# Side-chain replacements in a minibinder against ZapC

The target was ZapC, a cell division protein from Gammaproteobacteria, and the starting design was an 84-residue minibinder. Nothing was measured: every structure and outcome described here was computed.

Target sequence: MLSLCPDWCWQYCVEQDRLVLQLSNSHHIQTAFSAKELKMLPEQQRLCMEQAQLLMDFAEALEGLLPDTELLTVAAQAVAALSFVKAPVQKSHLFNFSSIECHTNLMSIAKLEGASRAKVVLVAKADPMVDCLLLESMELLNGKQLAAGQLVRVQQNRLMPVQFAPLYALTA

Starting binder: MSRLRRLVYAIFYVLVRAVEASGSSSSSSSSLKKIVEAFSEFLKREDESAYRLFQKMLKVVRLYKAELNEERRRRRRRRRRRRR

Modelled complex:
């Protein structure tokens, strides 16, 4: 099996209880996924061709929507969610219904509203459910916190569209 | 998978290594840019799918470089904060 780079490997980090993507001896991308959320605990599992394609597709789709310094991290977290994370239990009741119809386009951005709001990336769907990767921490309706990089499954009627200000996307 | 697409992935490895080494004396930086440009032109003529894959890969390399540079800045900031 071809791999994208010999040193780019998935590793479960016991010390942090987190899945990471190891990029070099001294640099890795940390995900928010702990052992209880993972369907397997990889040990130096190389980034495979399918995961590399997903990584590139997420990076392309989110370019201009996220800062360049965050984009690779978010793309890697999305690939991790698709590759290693157990199907989440749906939590629609912890979010407000949206008053506005929202898209369910994968690899795009929407918002969720609990007690606070957070932008999310849509990473998978099985109608009417959408799996959302949090771009920022949020407080749910039950007062619990979800951290940035966590995955949540909700019905699509909880999604709100995002208005992007074109301020720094150059005249775009 | 075509041979040109396999070559694109092999070149990605080389580019990743180059980015990791760029903080040292990278005498190959100018030469590498010329090779990347020539290869891009070749792919554009020969295999549009491989060309598009190569362009996506170059974005990932750029993003990786940005993340490495940002991590260095964070480490410097934390060291200065603690010294005072």
């Amino acid at each position: 099996m071809l791999s994208l780079c010999p040193d780019w490997c998935w590793q479960y980090c016991v010390e942090q209880d987190r899945l990471v993507l190891q990029l070099s001896n001294s640099h890795h991308i940390q995900t928010a996924f702990s052992a209880k959320e993972l369907k397997m605990l990889p040990e130096q599992q190389r980034l495979c061709m399918e995961q590399a394609q997903l990584l590139m597709d997420f990076a392309e789709a989110l370019e201009g929507l996220l800062p360049d310094t965050e984009l690779l991290t978010v793309a890697a977290q999305a690939v991790a969610a698709l590759s290693f994370v157990k199907a989440p239990v749906q939590k629609s009741h912890l979010f407000n219904f949206s008053s506005i119809e929202c898209h369910t386009n994968l690899m795009s951005i929407a918002k969720l509203e609990g007690a606070s709001r957070a932008k999310v990336v849509l990473v998978a769907k099985a109608d009417p459910m959408v799996d959302c990767l949090l771009l920022e921490s949020m407080e749910l309706l039950n007062g619990k916190q979800l951290a940035a990089g966590q995955l949540v499954r909700v019905q699509q009627n909880r999604l709100m569209p995002v208005q992007f200000a074109p301020l720094y996307a150059l005249t775009a | 998978m075509s041979r040109l697409r396999r070559l694109v992935y092999a070149i990605f490895y080389v580019l990743v290594r180059a980015v990791e080494a760029s903080g040292s004396s990278s005498s190959s930086s100018s030469s590498l840019k010329k090779i990347v440009e020539a290869f891009s032109e070749f792919l554009k003529r020969e295999d549009e799918s491989a060309y598009r894959l190569f362009q996506k890969m170059l974005k990932v390399v750029r993003l990786y470089k940005a993340e490495l540079n940002e991590e260095r800045r964070r480490r410097r900031r934390r060291r200065r904060r603690r010294r005072r």

The binder sat on ZapC mainly through two helices. Helix 1 lay along the target's N-terminal loop, from Leu4 to Trp8. Helix 3 crossed target Met56, formed salt bridges with nearby acidic residues, and reached target Leu23, His27 and Leu72.

Each step made replacements in the best binder so far, called the parent sequence.

## The two contact helices

Step 1 combined F12Y/L63M. Binder Phe12, in helix 1, had rested on target Leu4, and Leu63, in helix 3, on target Asp68 and Leu71. Set against the parent sequence, the variant was a far weaker predicted binder. It had no reliable pose, so the contacts could not explain why two conservative replacements cost so much.

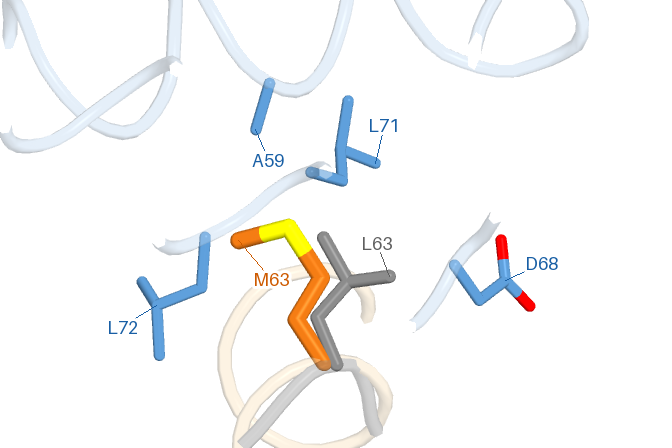
L63M near target Asp68, Leu71 and Leu72, with the old side chain gray, the new one orange and target residues blue. These views use one predicted model apiece and draw its polar contacts as dashes; the description keeps to bonds found in a majority of the models.

Step 2 made K56R/Y64K/E67D/E71D in helix 3. Lys56 had paired with target Asp57 and Glu60, and Tyr64 had nestled among target Trp8, Leu23 and Leu72. Glu67 had hydrogen-bonded to target Thr73, while Glu71 grazed target His27. The prediction placed this set far below the parent sequence, with no dependable placement. Putting a charge among hydrophobic residues at position 64 was one possible cause.

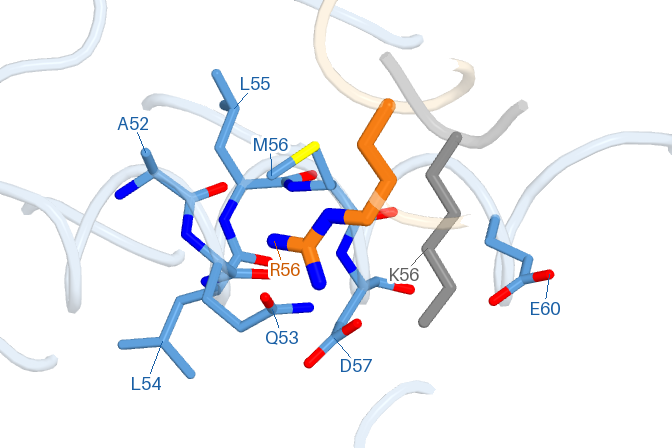
K56R, overlaid on the earlier pose, near target Met56, Asp57 and Glu60.

Step 3 tested Y64N alone, removing the ring that lay against target Trp8, Leu23 and Leu72. It likely lost to the parent sequence on predicted binding, by a wide margin. No trustworthy pose emerged. Asparagine was presumably too short and polar to cover this hydrophobic patch.

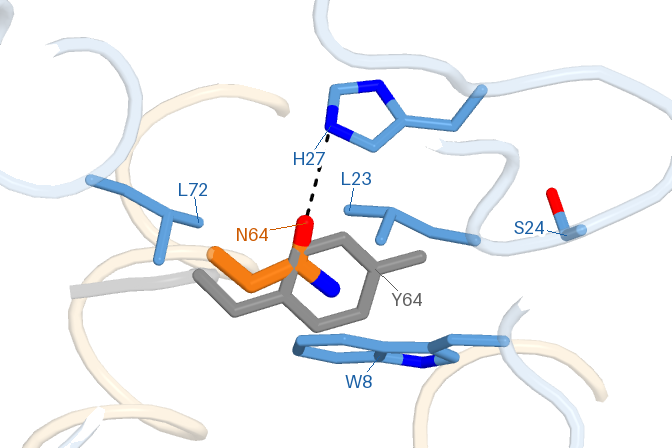
Y64N beside target Trp8, Leu23 and Leu72.

Step 4 replaced the same tyrosine, on the same patch, through Y64D. Owing to this replacement, the modelled complex weakened greatly, and its arrangement became uncertain. Aspartate probably gave up the ring's packing while adding a charge that is costly to remove from water.

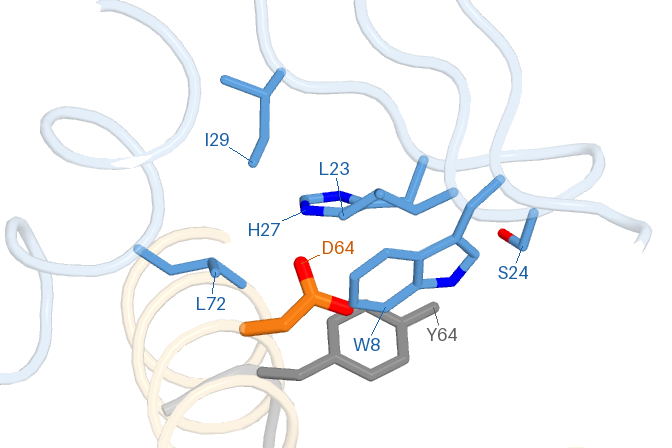
Y64D, superimposed on the earlier pose, with target Trp8, Leu23 and Leu72.

Step 5 introduced M1L/R17Y/V60K/E67W. Met1, in the binder's opening loop, had touched target Met49, and Arg17, in helix 1, had paired with target Asp7. In helix 3, Val60 had met target Trp8 and Met56, and Glu67 target Thr73. The set heavily underperformed the parent sequence in the prediction and could not be placed with confidence. Lysine in valine's nonpolar site was a plausible liability, though it was not tested alone.

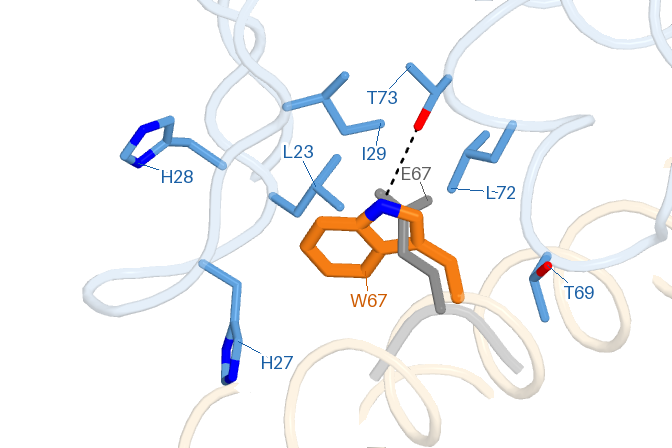
E67W near target His27, Leu72 and Thr73.

Step 6 paired E20D/R62P. Glu20, in helix 1, had only brushed target Leu23 and Ser24, whereas Arg62 had formed salt bridges with target Glu63 and Asp68. The variant was predicted to bind far more weakly than the parent sequence, and its pose was unresolved. Proline cannot make those bridges and may also have distorted helix 3.

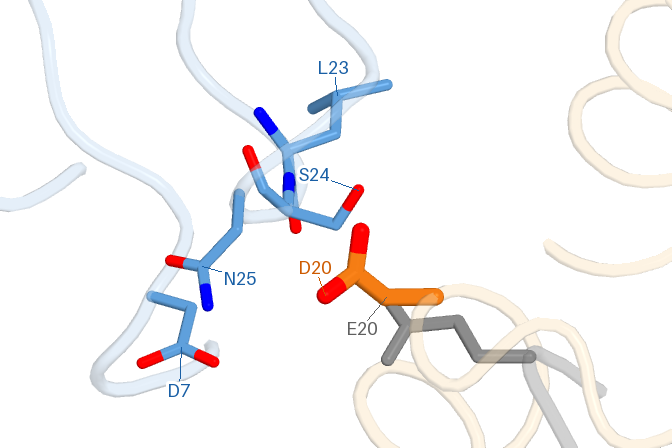
E20D, laid onto the earlier pose, near target Asp7, Leu23 and Ser24.

Step 7 changed both helices with Y9I/M57N. Tyr9 had leaned on target Leu4 and Met49, and Met57 on target Met56. The calculation put the pair well below the parent sequence, without a credible pose. Both replacements reduced the nonpolar surface on offer, and either could have been responsible.

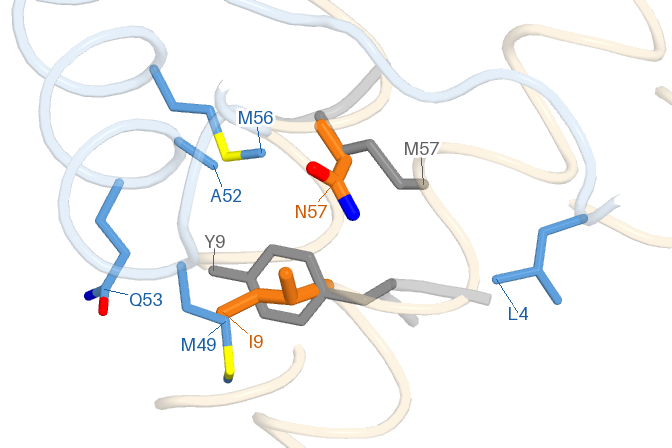
Y9I/M57N with target Leu4, Met49 and Met56.

Step 8 made R17Y/R62Y/L63Q/L68F. Arg17 had paired with target Asp7, and Arg62 with target Glu63 and Asp68. Leu63 had contacted target Asp68 and Leu71, and Leu68 target His27. Against the parent sequence, the set likely lost heavily on computed binding. No reliable contacts could be read, though lost charge pairing and a more polar position 63 may have contributed.

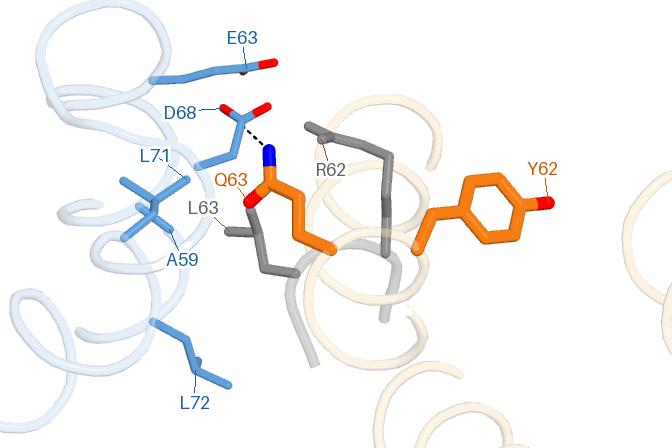
R62Y/L63Q near target Glu63, Asp68 and Leu71.

## The surface around target Trp8

Step 9 applied F12W to the still unchanged starting design, where Phe12 touched target Leu4. With this single replacement, the predicted complex strengthened. Trp12 lay against target Trp8, Ala52 and Met56, suggesting that the larger ring bridged the target's loop and helix. Binder Tyr9 gained a hydrogen bond to target Gln53, while Glu67 lost its bond to target Thr73. F12W was carried forward.

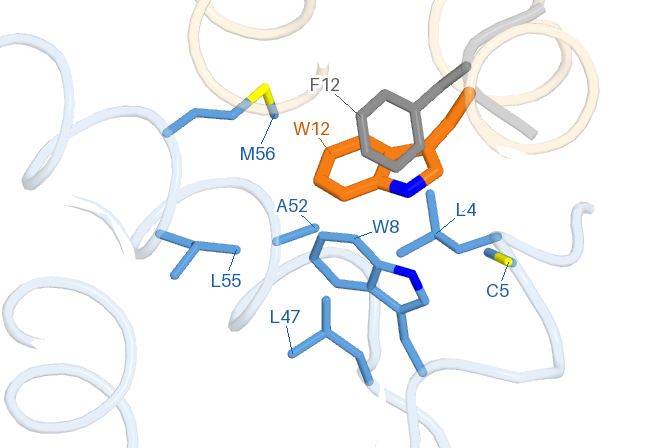
F12W among target Leu4, Trp8, Ala52 and Met56.

Step 10 tried Y64L. In the new parent sequence, Tyr64 contacted target Trp8 and Leu23 and hydrogen-bonded to the latter's backbone. The replacement was computed to underperform that sequence severely, leaving no convincing pose. Hydrophobicity alone was apparently insufficient, as leucine lacks tyrosine's reach, flat ring and hydroxyl.

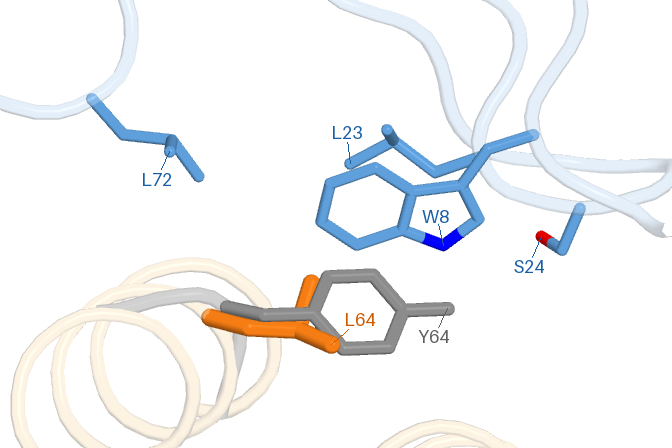
Y64L beside target Trp8, Leu23 and Ser24.

## The target's strands and Leu72

Step 11 combined S29D/E67W. Ser29, in helix 2, had no persistent target contact, while Glu67 by then touched and hydrogen-bonded to target His27. Set against the parent sequence, the variant was a stronger predicted binder, and both replacements were kept.

Trp67 spread over target Leu23, His27, His28, Ile29 and Leu72 and hydrogen-bonded to target Thr73. Binder Tyr64, Glu70 and Glu71 gained packing against target Leu72, Thr69 and His27, respectively. The indole probably drove the gain by filling space between strand and helix, although S29D was not separated from it. E67W had also appeared in step 5, suggesting that its companions caused that loss.

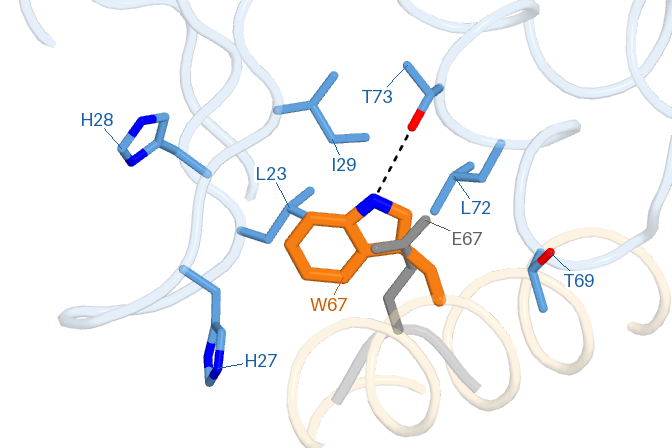
E67W with target Leu23, His27, His28, Ile29, Leu72 and Thr73.

Step 12 made K56A/Y64W. Lys56 had lain across target Met56 and formed salt bridges with target Asp57 and Glu60, and Tyr64 had met target Trp8, Leu23 and Leu72. The prediction ranked the pair far below the parent sequence. Ala56 retained only target Met56, Trp64 lost target Leu23, and binder Val60 lost target Trp8. The missing salt bridges, an oversized ring, or both could account for the drop.

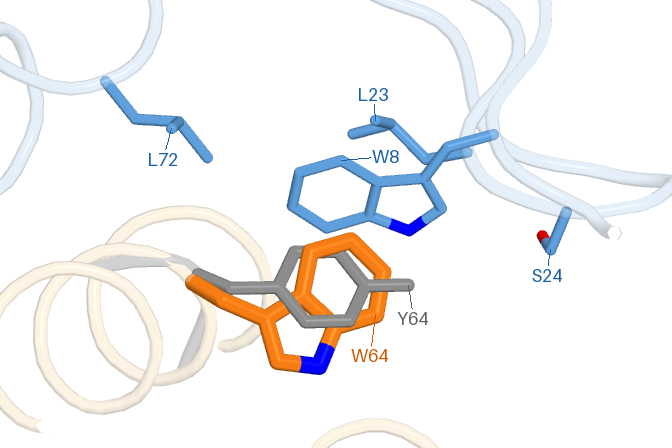
Y64W near target Trp8, Leu23 and Leu72.

Step 13 isolated Y64K, again replacing the ring between target Trp8, Leu23 and Leu72. On modelled binding, it likely lost to the parent sequence by a large margin. Lys64 still reached target Trp8 and Leu23, but neither it nor binder Trp67 held target Leu72, and Glu71 lost its packing against target His27. A flexible, charged chain seemed unable to support the neighbouring contacts as tyrosine had.

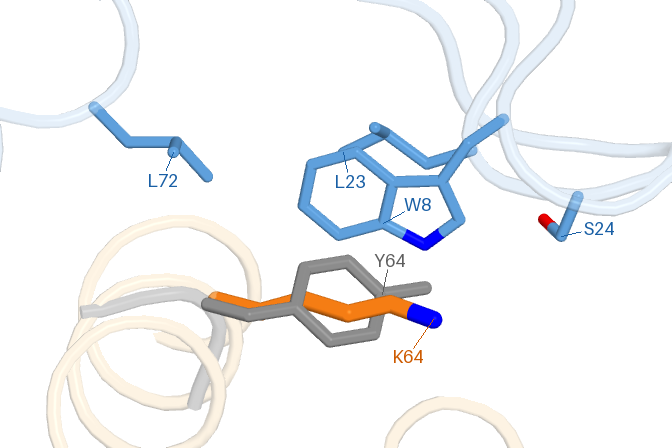
Y64K with target Trp8, Leu23 and Leu72.

## The target's N-terminal loop

Step 14 introduced V16I/R17K in helix 1. Val16 had rested on target Trp8, and Arg17 by then only skimmed target Asp7. With these replacements, the predicted complex held about as well as before. Ile16 added target Cys5 and Lys17 formed a salt bridge with target Asp7, but these extra contacts brought no clear benefit, perhaps because the chemistry changed so little. Neither replacement was kept.

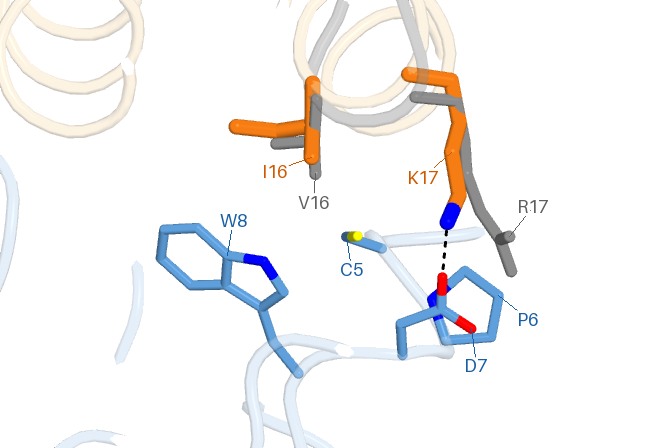
V16I/R17K along target Cys5, Pro6, Asp7 and Trp8.

Step 15 made V8A/Y9W/Y13P/K59L. In helix 1, Val8 had no lasting contact, Tyr9 had met target Leu4, Met49, Gln53 and Met56, and Tyr13 had covered target Pro6 and Asp7. In helix 3, Lys59 had paired with target Glu60 and Glu63. The set outperformed the parent sequence in the prediction, and all four replacements were carried forward.

Trp9 lacked tyrosine's hydrogen bond to target Gln53 but extended its packing to target Cys5 and Ala52. Pro13 met target Cys5 and Pro6, and Leu59 lay against target Ala59, Glu60 and Glu63. Binder Ala66 gained target Thr69, while Ala8 still made no steady contact. Broader nonpolar packing may have outweighed the lost polar interactions, but no single replacement could be credited.

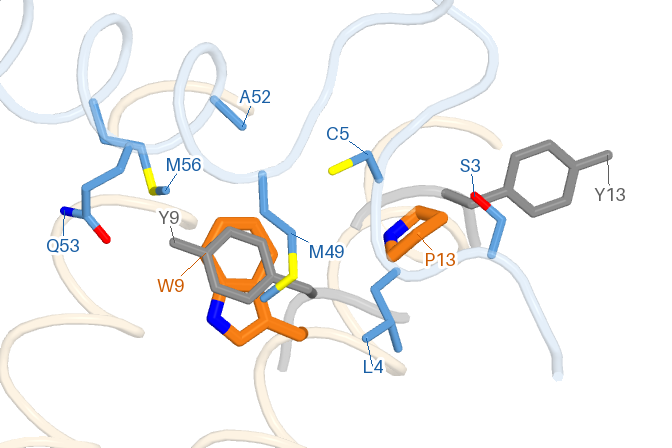
Y9W/Y13P near target Leu4, Cys5, Met49, Ala52 and Met56.

## Target His27 and the interface edges

Step 16 tested E71A, at a helix 3 residue in marginal contact with target His27. The variant was predicted to bind about as well as the parent sequence and was not adopted. Ala71 likewise only grazed that histidine, and binder Met1 lost target Met49. The glutamate appeared to contribute little.

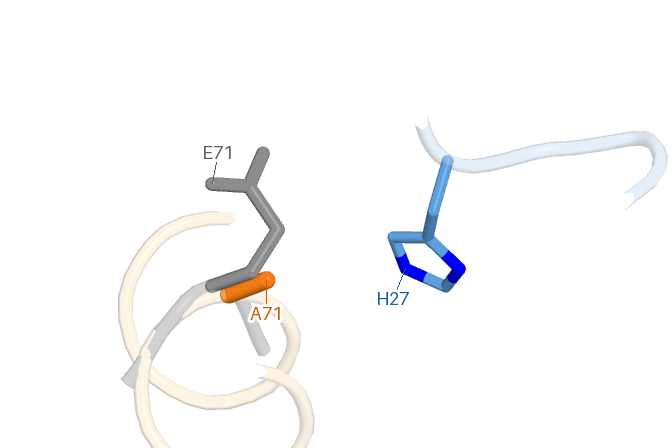
E71A beside target His27.

Step 17 combined R6P/P13D/Y64N/E71F. Arg6 and Glu71 had lightly touched target Leu4 and His27, respectively. Pro13 had sat on target Cys5 and Pro6, and Tyr64 on target Trp8, Leu23 and Leu72. The calculation placed the set far below the parent sequence.

Asn64 kept target Trp8 and hydrogen-bonded to target His27 but lost both leucines. Asp13 made only glancing contacts, and binder Pro6 no steady ones. Binder Met1, Trp9 and Trp12 each lost packing, and Glu20 approached the like-charged target Asp7. Phe71 settled against target His27 and His28, apparently without compensating. Y64N had been damaging alone, and disruption of helix 1 may have added to the loss.

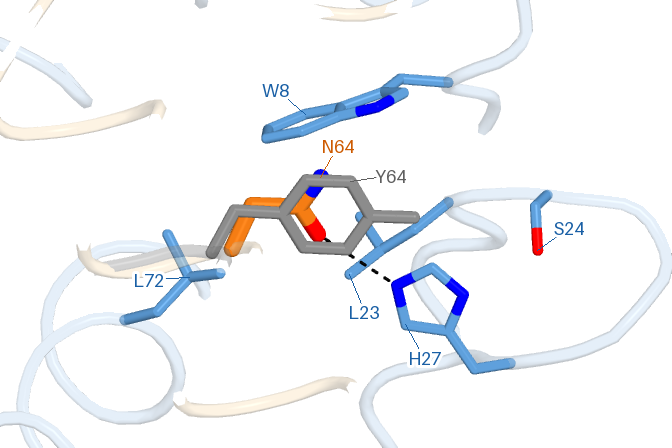
Y64N among target Trp8, Leu23, His27 and Leu72.

## The whole interface

The best design came from step 15 and carried V8A/Y9W/F12W/Y13P/S29D/K59L/E67W. It was predicted to bind far better than the starting design, with a confidently modelled interface.

Final binder: MSRLRRLAWAIWPVLVRAVEASGSSSSSDSSLKKIVEAFSEFLKREDESAYRLFQKMLLVVRLYKAWLNEERRRRRRRRRRRRR

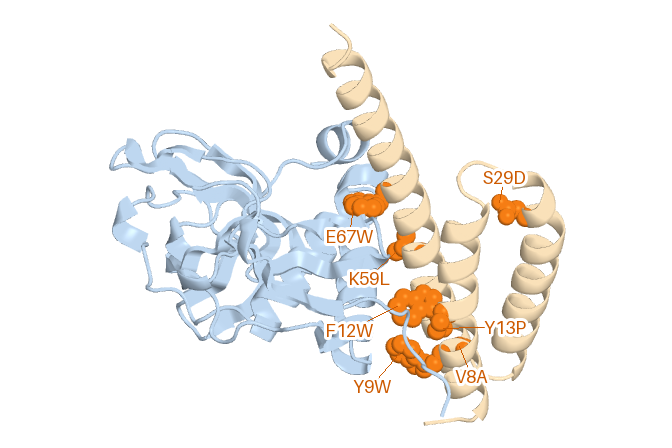
The final complex, with ZapC pale blue, the binder pale orange and side chains that differ from the start as orange spheres.

The predictions favored large aromatic side chains in two regions. Tryptophans at binder positions 9 and 12 joined the target's N-terminal loop to its helix around Ala52, while binder Tyr64 and Trp67 covered the surface around target Leu23 and Leu72. Position 64 was demanding: asparagine, aspartate, leucine and lysine each fared far worse alone, as did tryptophan alongside K56A.

Between these anchors, the favored design kept nonpolar residues at binder positions 13, 16, 53, 57, 59, 60 and 63, with Lys56 and Arg62 facing the target's acidic residues. Those positions were never changed individually, so their requirements were less certain. Binder position 71 tolerated alanine, and positions 16 and 17 accepted conservative replacements.

The predictions argued most clearly against replacing binder Tyr64. More tentatively, they disfavored polar residues at positions 57, 60 and 63, loss of the salt bridges from 56 and 62, and proline at 6 or 62, although proline was accommodated at 13.